Editing a minibinder against an aminotransferase domain

A phenylalanine on a loop is the landmark of this site, with a helix of mixed hydrophobic and basic residues nearby. The target is an aminotransferase class I/classII large domain-containing protein from a marine sediment metagenome, and the binder had 94 residues. Every structure and outcome here came from computer prediction, not from an experiment.

Target: MNNYLKDVGTDGLIKKRDKVKALLKARYEKINAELRKIKNSDISVDPNAGGFFVFVNLNPKKFRANDFADHLLKKYKVGVIPIEKPKDNINGIRIAYCSIDLTQITEFVNRIKLALVDY

Starting binder: PNAIALDLDFEGKEYYGFPFDENGDVDTEKGNKVAKELAEEAKEAFKTSKSEEEFAKKMREIIKRLNKKYGVDVAAFFKSEEEFIDILLFMLQQ

Co-folded model of the target and the binder:
């Protein structure tokens, strides 16, 4: 994996990687928990998103992912990546939590809640 | 779409401090250009760097140039430029 960085001391590299991993884990746990608290039958947090993001499925009968992402950006200044693939039954938003500080996660999720209501 | 995330392992970039136009609106076109250029240059820096320090040095120069070119702060929503570079490196290593 890290074959390109052979000049970094093992102890130094391990400490930096562990620091970033802990930071991202804390952000993931908080955003995942707060998203799952949203009481809305038209959304669901995808348990298998993996990687550096979470994915929120949106009921395609009520939300078009591209339009919802635009609404969220324009009115609430929240940036997410819409994924709308009708052939694969995929309609949702990808949230890259690596750019959301722990102190901003509650407000981030609150803006999503508001956008779901006034869409 | 919101192409504010870098392709590959930098896919999670969110602009809370998006560059605004003269009317105070979000400049989505500039944001997309910045994100695309940053992603491309970061991937190249990762491929060509032989050490963490070399990568960080290249990234500081890339960030400085893009910030000047577009009048933005690409690391604005991170606690620091160092944190941004550290997270980017971690993502590229996965």
């Amino acid at each position: 994996m890290n074959n390109y960085l052979k000049d970094v001391g093992t102890d130094g590299l391990i400490k930096k990687r562990d620091k970033v991993k802990a930071l991202l884990k804390a952000r993931y746990e908080k955003i995942n928990a707060e998203l799952r608290k949203i009481k809305n039958s038209d959304i669901s947090v995808d348990p298998n998103a993996g990687g550096f993001f979470v994915f929120v499925n949106l009921n395609p009968k009520k939300f078009r992912a591209n339009d919802f992402a635009d609404h969220l950006l324009k009115k609430y200044k929240v940036g997410v990546i819409p994924i709308e693939k009708p052939k694969d039954n995929i309609n949702g938003i990808r949230i890259a939590y690596c750019s959301i500080d722990l102190t901003q996660i509650t407000e981030f999720v609150n803006r999503i809640k508001l956008a779901l209501v006034d869409y | 779409p919101n192409a504010i995330a870098l392709d590959l392992d930098f896919e999670g970039k969110e602009y809370y401090g998006f560059p605004f136009d003269e009317n105070g609106d979000v400049d989505t076109e500039k944001g997309n250009k910045v994100a695309k250029e940053l992603a491309e240059e970061a991937k190249e820096a990762f491929k060509t760097s032989k050490s963490e320090e070399e990568f960080a040095k290249k990234m500081r120069e890339i960030i400085k140039r893009l910030n000047k070119k577009y009048g933005v702060d690409v690391a604005a929503f991170f606690k620091s430029e160092e944190e941004f570079i550290d997270i980017l490196l971690f993502m590229l290593q996965q």

That landmark is the target's Phe52, which the binder's third helix covered at the start. Edited residues always belong to the binder.

1. The first trial changed Glu11 to Val, Glu83 to Tyr and Asp86 to Ala. Loop residue Glu11 had no steady contact. On helix 3, Glu83 lay against target Leu23 and paired with Arg27, while Asp86 paired with Lys16. Predicted recognition of the target was much poorer than for the starting design. No reliable pose emerged, perhaps because acids facing the basic target helix had been removed.

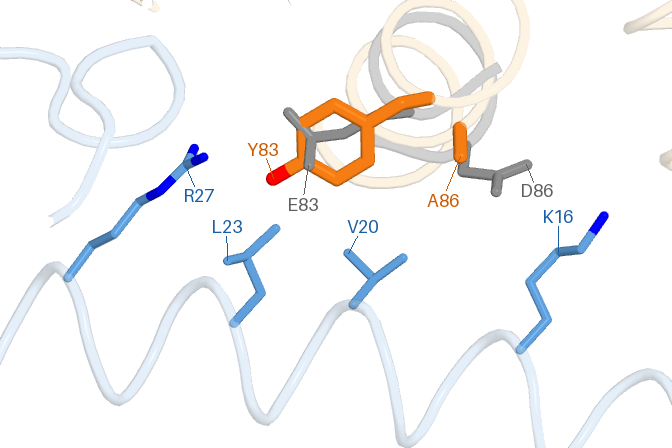
Glu83 to Tyr and Asp86 to Ala, overlaid on the earlier pose near target Lys16, Leu23 and Arg27, with old side chains gray, new ones orange and target residues blue. Dashes in these pictures mark polar contacts in a single prediction; the description keeps to bonds found in a majority of the models.

2. Next came Glu11 to Leu and Glu83 to Phe, again replacing the partner of target Arg27 but keeping Asp86. This variant was predicted to bind more weakly than the starting design. Its placement was also uncertain. A ring cannot form a salt bridge, though the loop edit may have contributed.

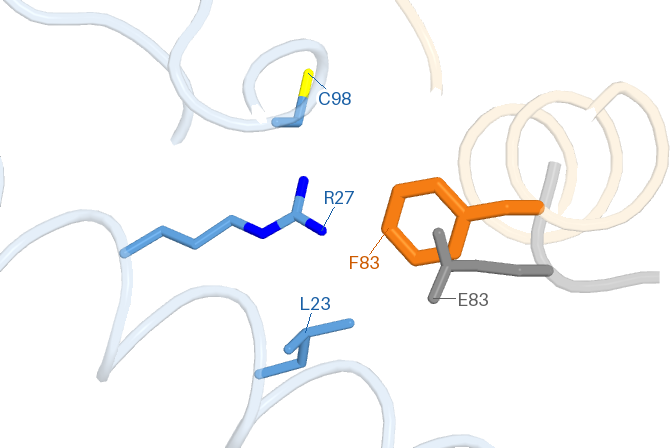
Glu83 to Phe, with target Leu23, Arg27 and Cys98.

3. Ala5 to Arg was combined with Phe90 to Tyr. Ala5, on strand 1, touched target Ile81; Phe90, on helix 3, rested against Arg17, Val20, Lys21, Leu24 and Phe52. Predicted affinity improved greatly, making this the best design so far. The pose shifted, and Arg5 hydrogen-bonded to target Ser99 and the backbones of Gly79 and Ala96 while lying against Phe108. Tyr90 kept most of the old packing. Arginine's reach and hydrogen-bond donors offer a likely explanation, but neither edit was tested alone.

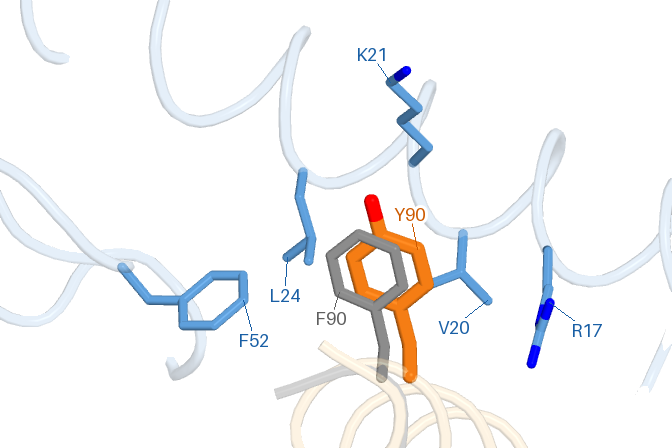
Phe90 to Tyr, with target Arg17, Val20, Lys21, Leu24 and Phe52.

4. The edits were Gly12 to Asn, Lys13 to Gly and Gly24 to Phe. Only Gly24, on strand 3, had a steady contact, a backbone hydrogen bond to target Lys77. The computed result was enhanced binding, and all three were carried forward. Phe24 merely grazed Lys77, the other two made no steady contact, and Arg5 lost its bond to target Ala96. These contacts do not explain the gain.

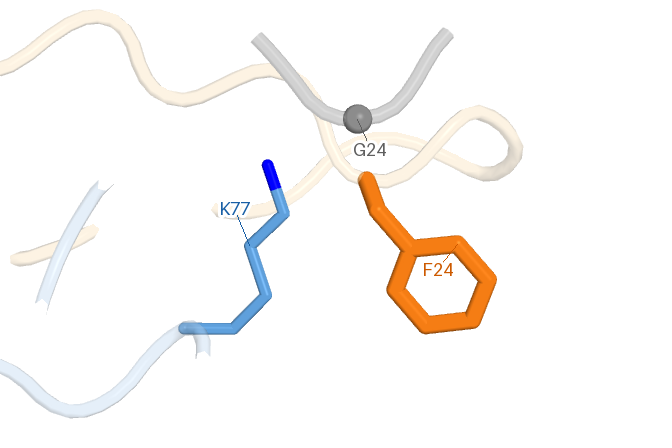
Gly24 to Phe, with target Lys77.

5. This trial took Phe24 to Gly and Gln93 to Leu. Phe24 had brushed target Lys77, and Gln93, on helix 3, had brushed Leu5, Leu13 and Arg17. Modelled recognition was far poorer than for the best design so far. The binder shifted, Leu93 settled against target Leu13, and Gly24 lacked steady contact. Glycine may have loosened the strand, and added contacts elsewhere did not compensate.

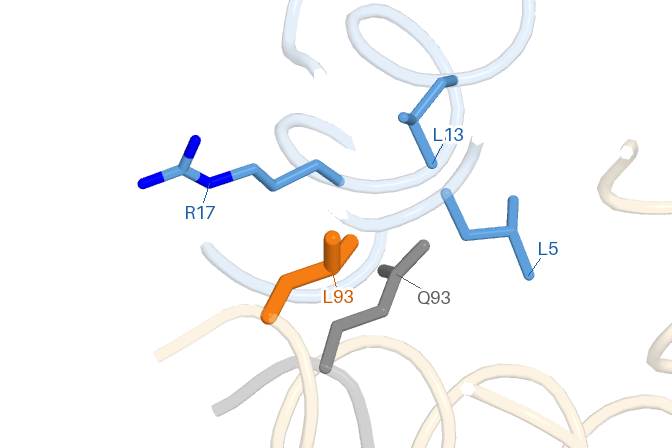
Gln93 to Leu, with target Leu5, Leu13 and Arg17.

6. Arg5 to Tyr came with Glu83 to Val and Leu89 to Phe. Arg5 by then hydrogen-bonded to target Gln104 and the Ser99 backbone and touched Phe108; Glu83 paired with Arg27, and Leu89 had no steady partner. The variant was a weaker predicted binder. Tyr5 fitted against target Gly79, Ser99, Ile100 and Phe108 and bonded to the Ala96 backbone, but Val83 hardly reached the target and Phe89 added nothing. The lost salt bridge may have mattered.

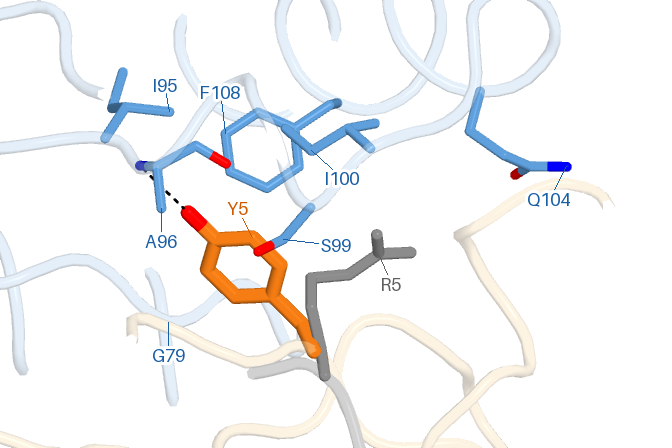
Arg5 to Tyr, with target Gly79, Ala96, Ser99, Ile100, Gln104 and Phe108.

7. Three strand edits followed: Leu6 to Trp, Phe18 to Tyr and Val26 to Ile. Leu6 made a backbone hydrogen bond to target Ser99, Phe18 sat on Gly79 and Ile81, and Val26 had no steady contact. Predicted affinity worsened sharply. Yet Trp6 kept the bond, Tyr18 added target Val80, and Ile26 reached Leu73 and Lys77. The contacts leave this loss unexplained.

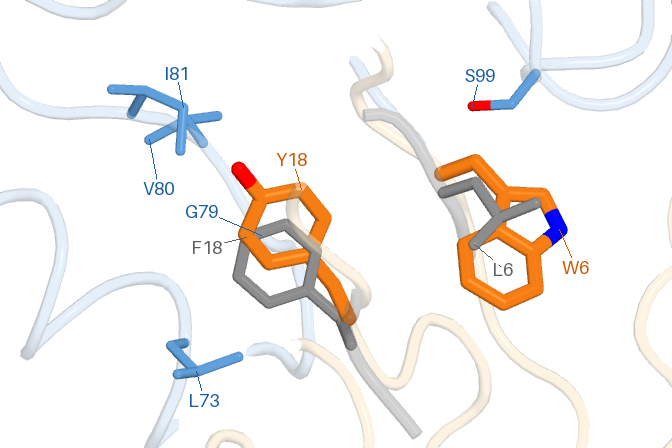
Phe18 to Tyr and Leu6 to Trp, with target Gly79, Val80, Ile81 and Ser99.

8. The binder received Phe18 to Ile, Phe46 to Asp, Glu83 to Val and Leu89 to Gln. Phe18 covered target Gly79 and Ile81, Glu83 paired with Arg27, and Leu89 lacked a partner. Phe46, on helix 1, touched target Leu5 and made a backbone bond to Asn2. Modelled binding was severely impaired. Ile18 traded target Ile81 for Leu73, and the other new residues made only glancing contact. Losing both hydrophobic cover for Leu5 and the salt bridge probably hurt.

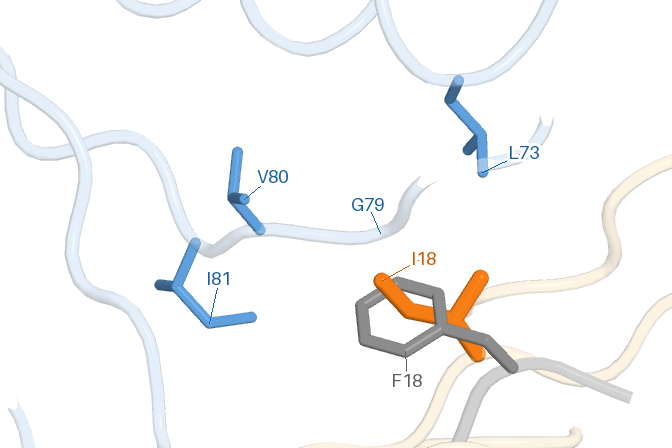
Phe18 to Ile, with target Leu73, Gly79, Val80 and Ile81.

9. Here the edits were Arg5 to Ala, Glu52 to Lys and Tyr90 to Asp. Arg5 bonded to target Ser99 and Gln104, Glu52 on helix 2 paired with Lys16, and Tyr90 covered Val20, Lys21, Leu24 and Phe52. Predicted recognition was much poorer, with no dependable pose. Each edit was suspect: alanine lacks side-chain donors, lysine could repel target Lys16, and aspartate suits a hydrophobic patch badly.

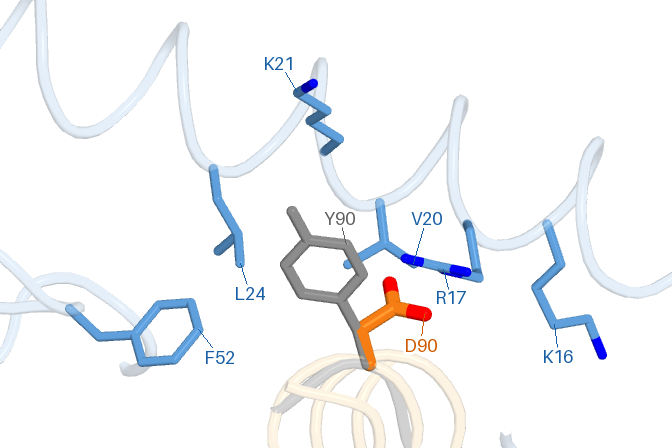
Tyr90 to Asp, overlaid on the earlier pose near target Val20, Lys21, Leu24 and Phe52.

10. Arg5 to Asn was paired with Gln93 to Leu. Arg5 reached target Ser99, Gln104 and Phe108, whereas Gln93 only skimmed Leu5, Leu13 and Arg17. The variant was expected to bind far more weakly. Asn5 just brushed target Gly79 and Ser99, and Leu93 remained peripheral. Asparagine was probably too short to do arginine's job.

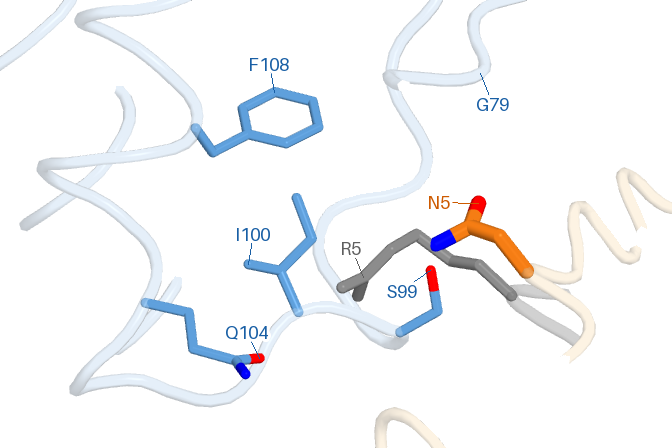
Arg5 to Asn, with target Gly79, Ser99, Gln104 and Phe108.

11. Two edits preserved charge: Lys79 to Arg and Glu83 to Asp. Loop residue Lys79 grazed target Asp101, and Glu83 touched Leu23 and paired with Arg27. Computed affinity fell steeply. Arg79 formed a salt bridge with target Asp101 but came close to the like-charged Arg27. Asp83 kept its bridge but lost Leu23. Repulsion, shorter reach or both could account for the drop.

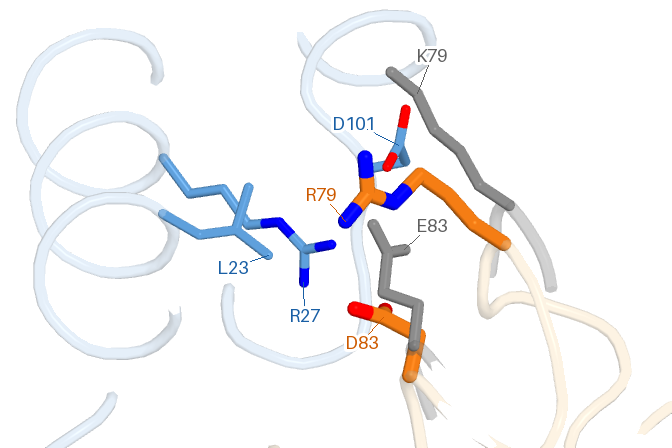
Glu83 to Asp and Lys79 to Arg, with target Leu23, Arg27 and Asp101.

12. Phe24 to Gly was tried with Ala35 to Pro. Phe24 lightly touched target Lys77; Ala35, in helix 1, had no steady contact. A large impairment of binding was predicted. Gly24 regained its backbone bond to Lys77, Pro35 made no steady contact, and binder Asp9 left target Phe53. Proline often disrupts helices, so the damage may have been to the binder's fold.

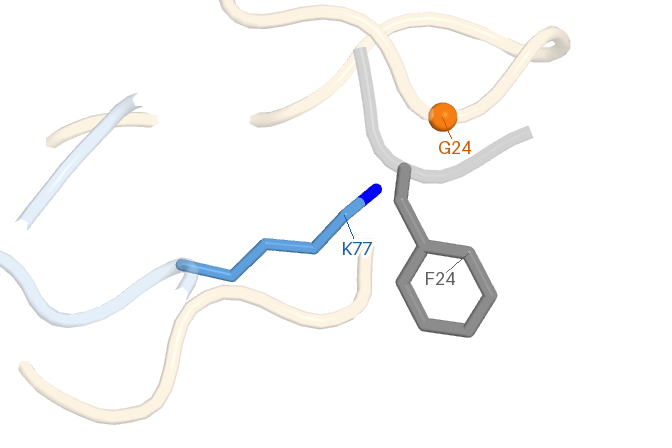
Phe24 to Gly, with target Lys77.

13. This trial combined Asp7 to Pro, Phe20 to Ile, Phe24 to Leu and Phe77 to Gly. Asp7, on strand 1, paired with target Arg94 and touched Ala96. Phe20 and Phe24 grazed target Lys77, and Phe77 grazed Ser99, Asp101 and Gln104. Modelled recognition was far poorer. The pose moved, with Pro7 against target Gly79, Val80 and Ala96 and the other new residues contributing little. Proline removed a salt bridge and may have distorted the strand.

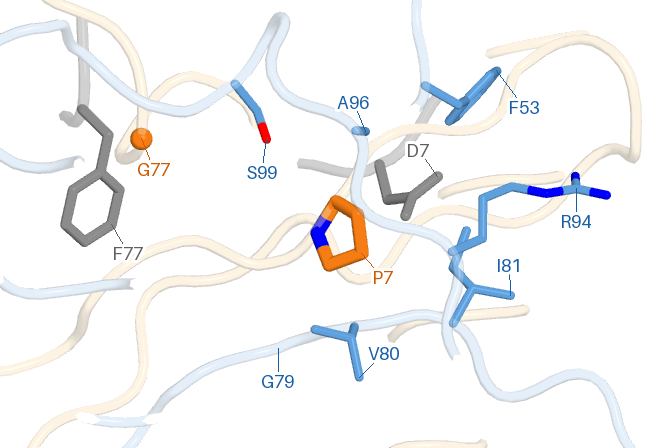
Asp7 to Pro and Phe77 to Gly, with target Gly79, Val80, Arg94, Ala96 and Ser99.

14. The edits were Asp9 to Ile, Phe18 to Tyr and Leu89 to Gln. Asp9, on strand 1, touched target Phe53 and paired with Arg94; Phe18 lay on Gly79 and Ile81, and Leu89 had no steady partner. This was a much weaker binder in the prediction. Ile9 lost contact, Tyr18 kept only target Gly79, and Gln89 brushed Lys16. Binder Leu6 also lost its bond to target Ser99, suggesting that strand 1 had loosened.

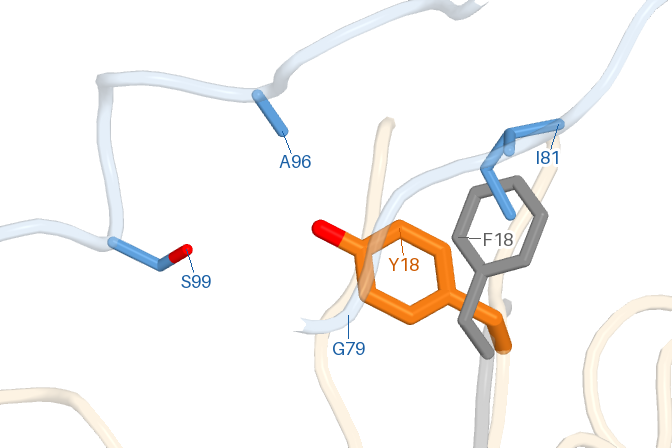
Phe18 to Tyr, with the old binder overlaid on the new pose near target Gly79 and Ile81.

15. Arg5 to Phe went in with Phe24 to Gly, Tyr90 to Phe and Gln93 to Ser. Arg5 bonded to target Ser99 and Gln104, Tyr90 covered the Phe52 patch, and Phe24 and Gln93 made only light contacts. Predicted affinity worsened greatly. Phe90 still filled the patch and Gly24 bonded to target Lys77, but Ser93 lost touch and Phe5 only skimmed the surface. The missing hydrogen bonds at position 5 are a plausible cause.

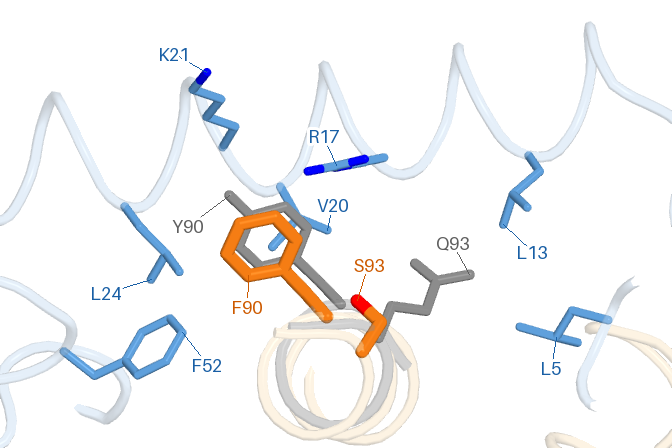
Tyr90 to Phe and Gln93 to Ser, with target Leu13, Arg17, Val20, Leu24 and Phe52.

16. Arg5 to Asn accompanied Phe46 to Leu, Tyr90 to Leu and Gln93 to Leu. Arg5 reached target Ser99, Gln104 and Phe108, Phe46 met Asn2 and Leu5, Tyr90 covered the Phe52 patch, and Gln93 was marginal. Computed binding was heavily impaired. Asn5 bonded only to target Ser99, Leu46 kept Leu5, and Leu93 had no steady contact. Leu90 held target Val20 and Lys21 but missed Leu24 and Phe52, so it was probably too small.

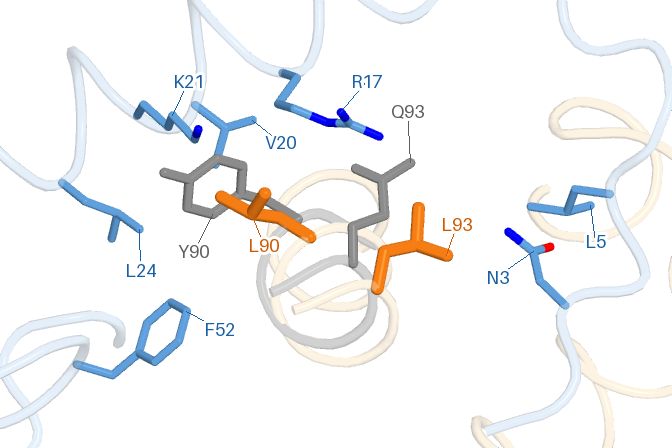
Tyr90 to Leu and Gln93 to Leu, with target Leu5, Val20, Lys21, Leu24 and Phe52.

17. The binder was changed by Pro19 to Ala, Glu52 to Ala, Phe84 to Leu and Gln93 to Leu. Glu52 paired with target Lys16, Gln93 brushed Leu5, Leu13 and Arg17, and the others had no steady contact. Predicted recognition was better, and this became the best design so far. Ala52 grazed target Leu5 and Leu13, while the other new residues had no steady partner. Elsewhere, binder Asp7 gained target Ile81 and binder Lys79 paired with Asp101. The benefit may have been indirect, and the Glu52 salt bridge was dispensable in this combination.

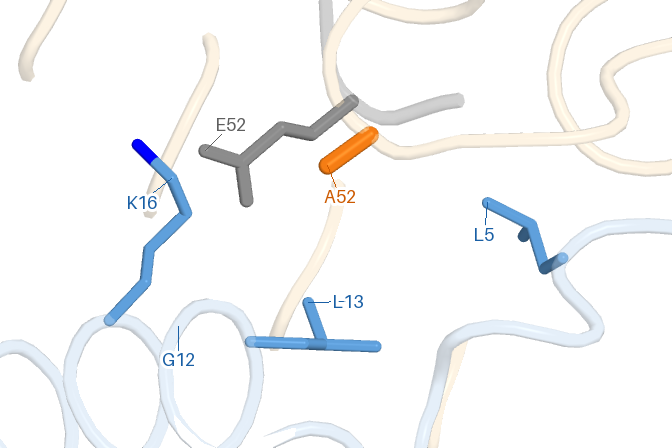
Glu52 to Ala, with target Leu5, Leu13 and Lys16.

18. Leu8 to Trp was combined with Asp86 to Ile and Gln94 to Tyr. Leu8 grazed target Phe53, Asp86 paired with Lys16, and the terminal Gln94 rested on Phe52. The variant was predicted to bind far more weakly and could not be placed reliably. Removing the acid facing target Lys16 may have been responsible, as may crowding by the new rings.

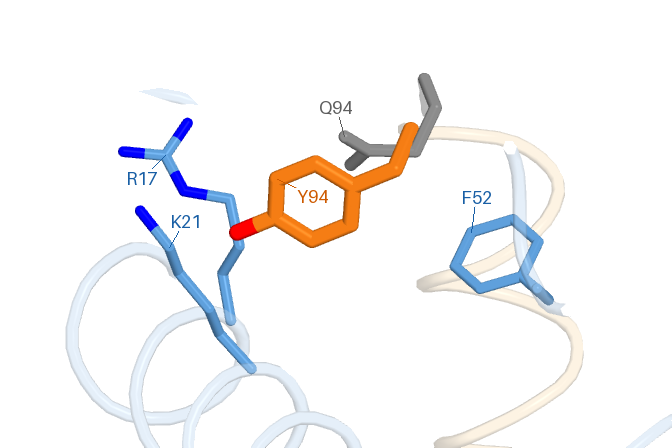
Gln94 to Tyr, overlaid on the earlier pose near target Arg17, Lys21 and Phe52.

19. This trial changed Phe18 to Leu and Phe46 to Met. Phe18 then covered target Leu73, Gly79 and Val80, and Phe46 touched Leu5. Predicted affinity was about the same, and the edits were not kept. Leu18 retained only target Gly79, while Met46 still met Leu5. Binder Arg5 left target Phe108 and gained hydrogen bonds to Gly79 and Ser99, perhaps offsetting contacts lost nearby.

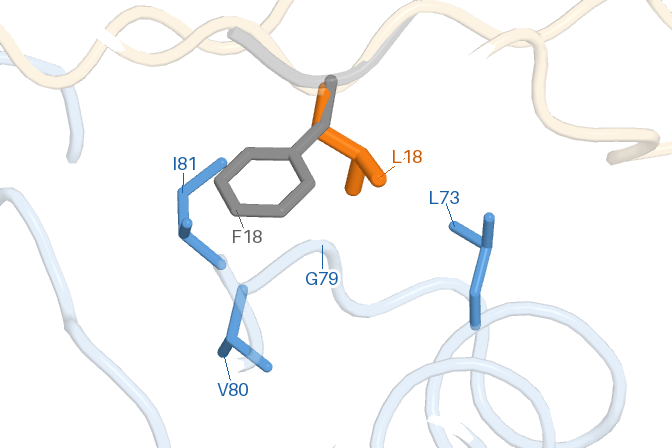
Phe18 to Leu, with the old binder overlaid on the new pose near target Leu73, Gly79 and Val80.

The overall best came from trial 17 and carried the edits of trials 3, 4 and 17. It had a confidently modelled interface and was predicted to bind far better than the start.

Final binder: PNAIRLDLDFENGEYYGFAFDENFDVDTEKGNKVAKELAEEAKEAFKTSKSAEEFAKKMREIIKRLNKKYGVDVAAFFKSEEELIDILLYMLLQ

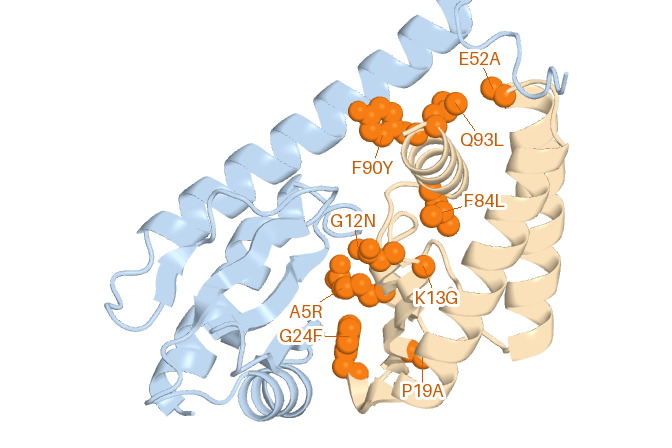
The final complex, with the target pale blue, the binder pale orange and side chains that differ from the start as orange spheres.

Since edits always came in groups, the preferences at single positions are inferences. The predictions favor a long hydrogen-bond donor, arginine, at binder position 5, beside target Ser99 and Phe108. They favor an aromatic ring at 90, spanning target Val20, Leu24 and Phe52, with binder Met91 and Gln94 also meeting Phe52. Acids belong opposite the target's basic residues: Asp7 and Asp9 at Arg94, Asp86 at Lys16, and Glu83 at Arg27, where glutamate also reaches Leu23.

Binder positions 18 and 46 appear to want hydrophobic side chains, though not necessarily rings, against the target's Gly79 region and Leu5 respectively. Phe24 beside target Lys77 is worth keeping, since every variant that replaced it fared worse. The predictions argue against removing those acids, shortening Arg5, putting a small or charged residue at 90, and introducing proline into strand 1 or helix 1.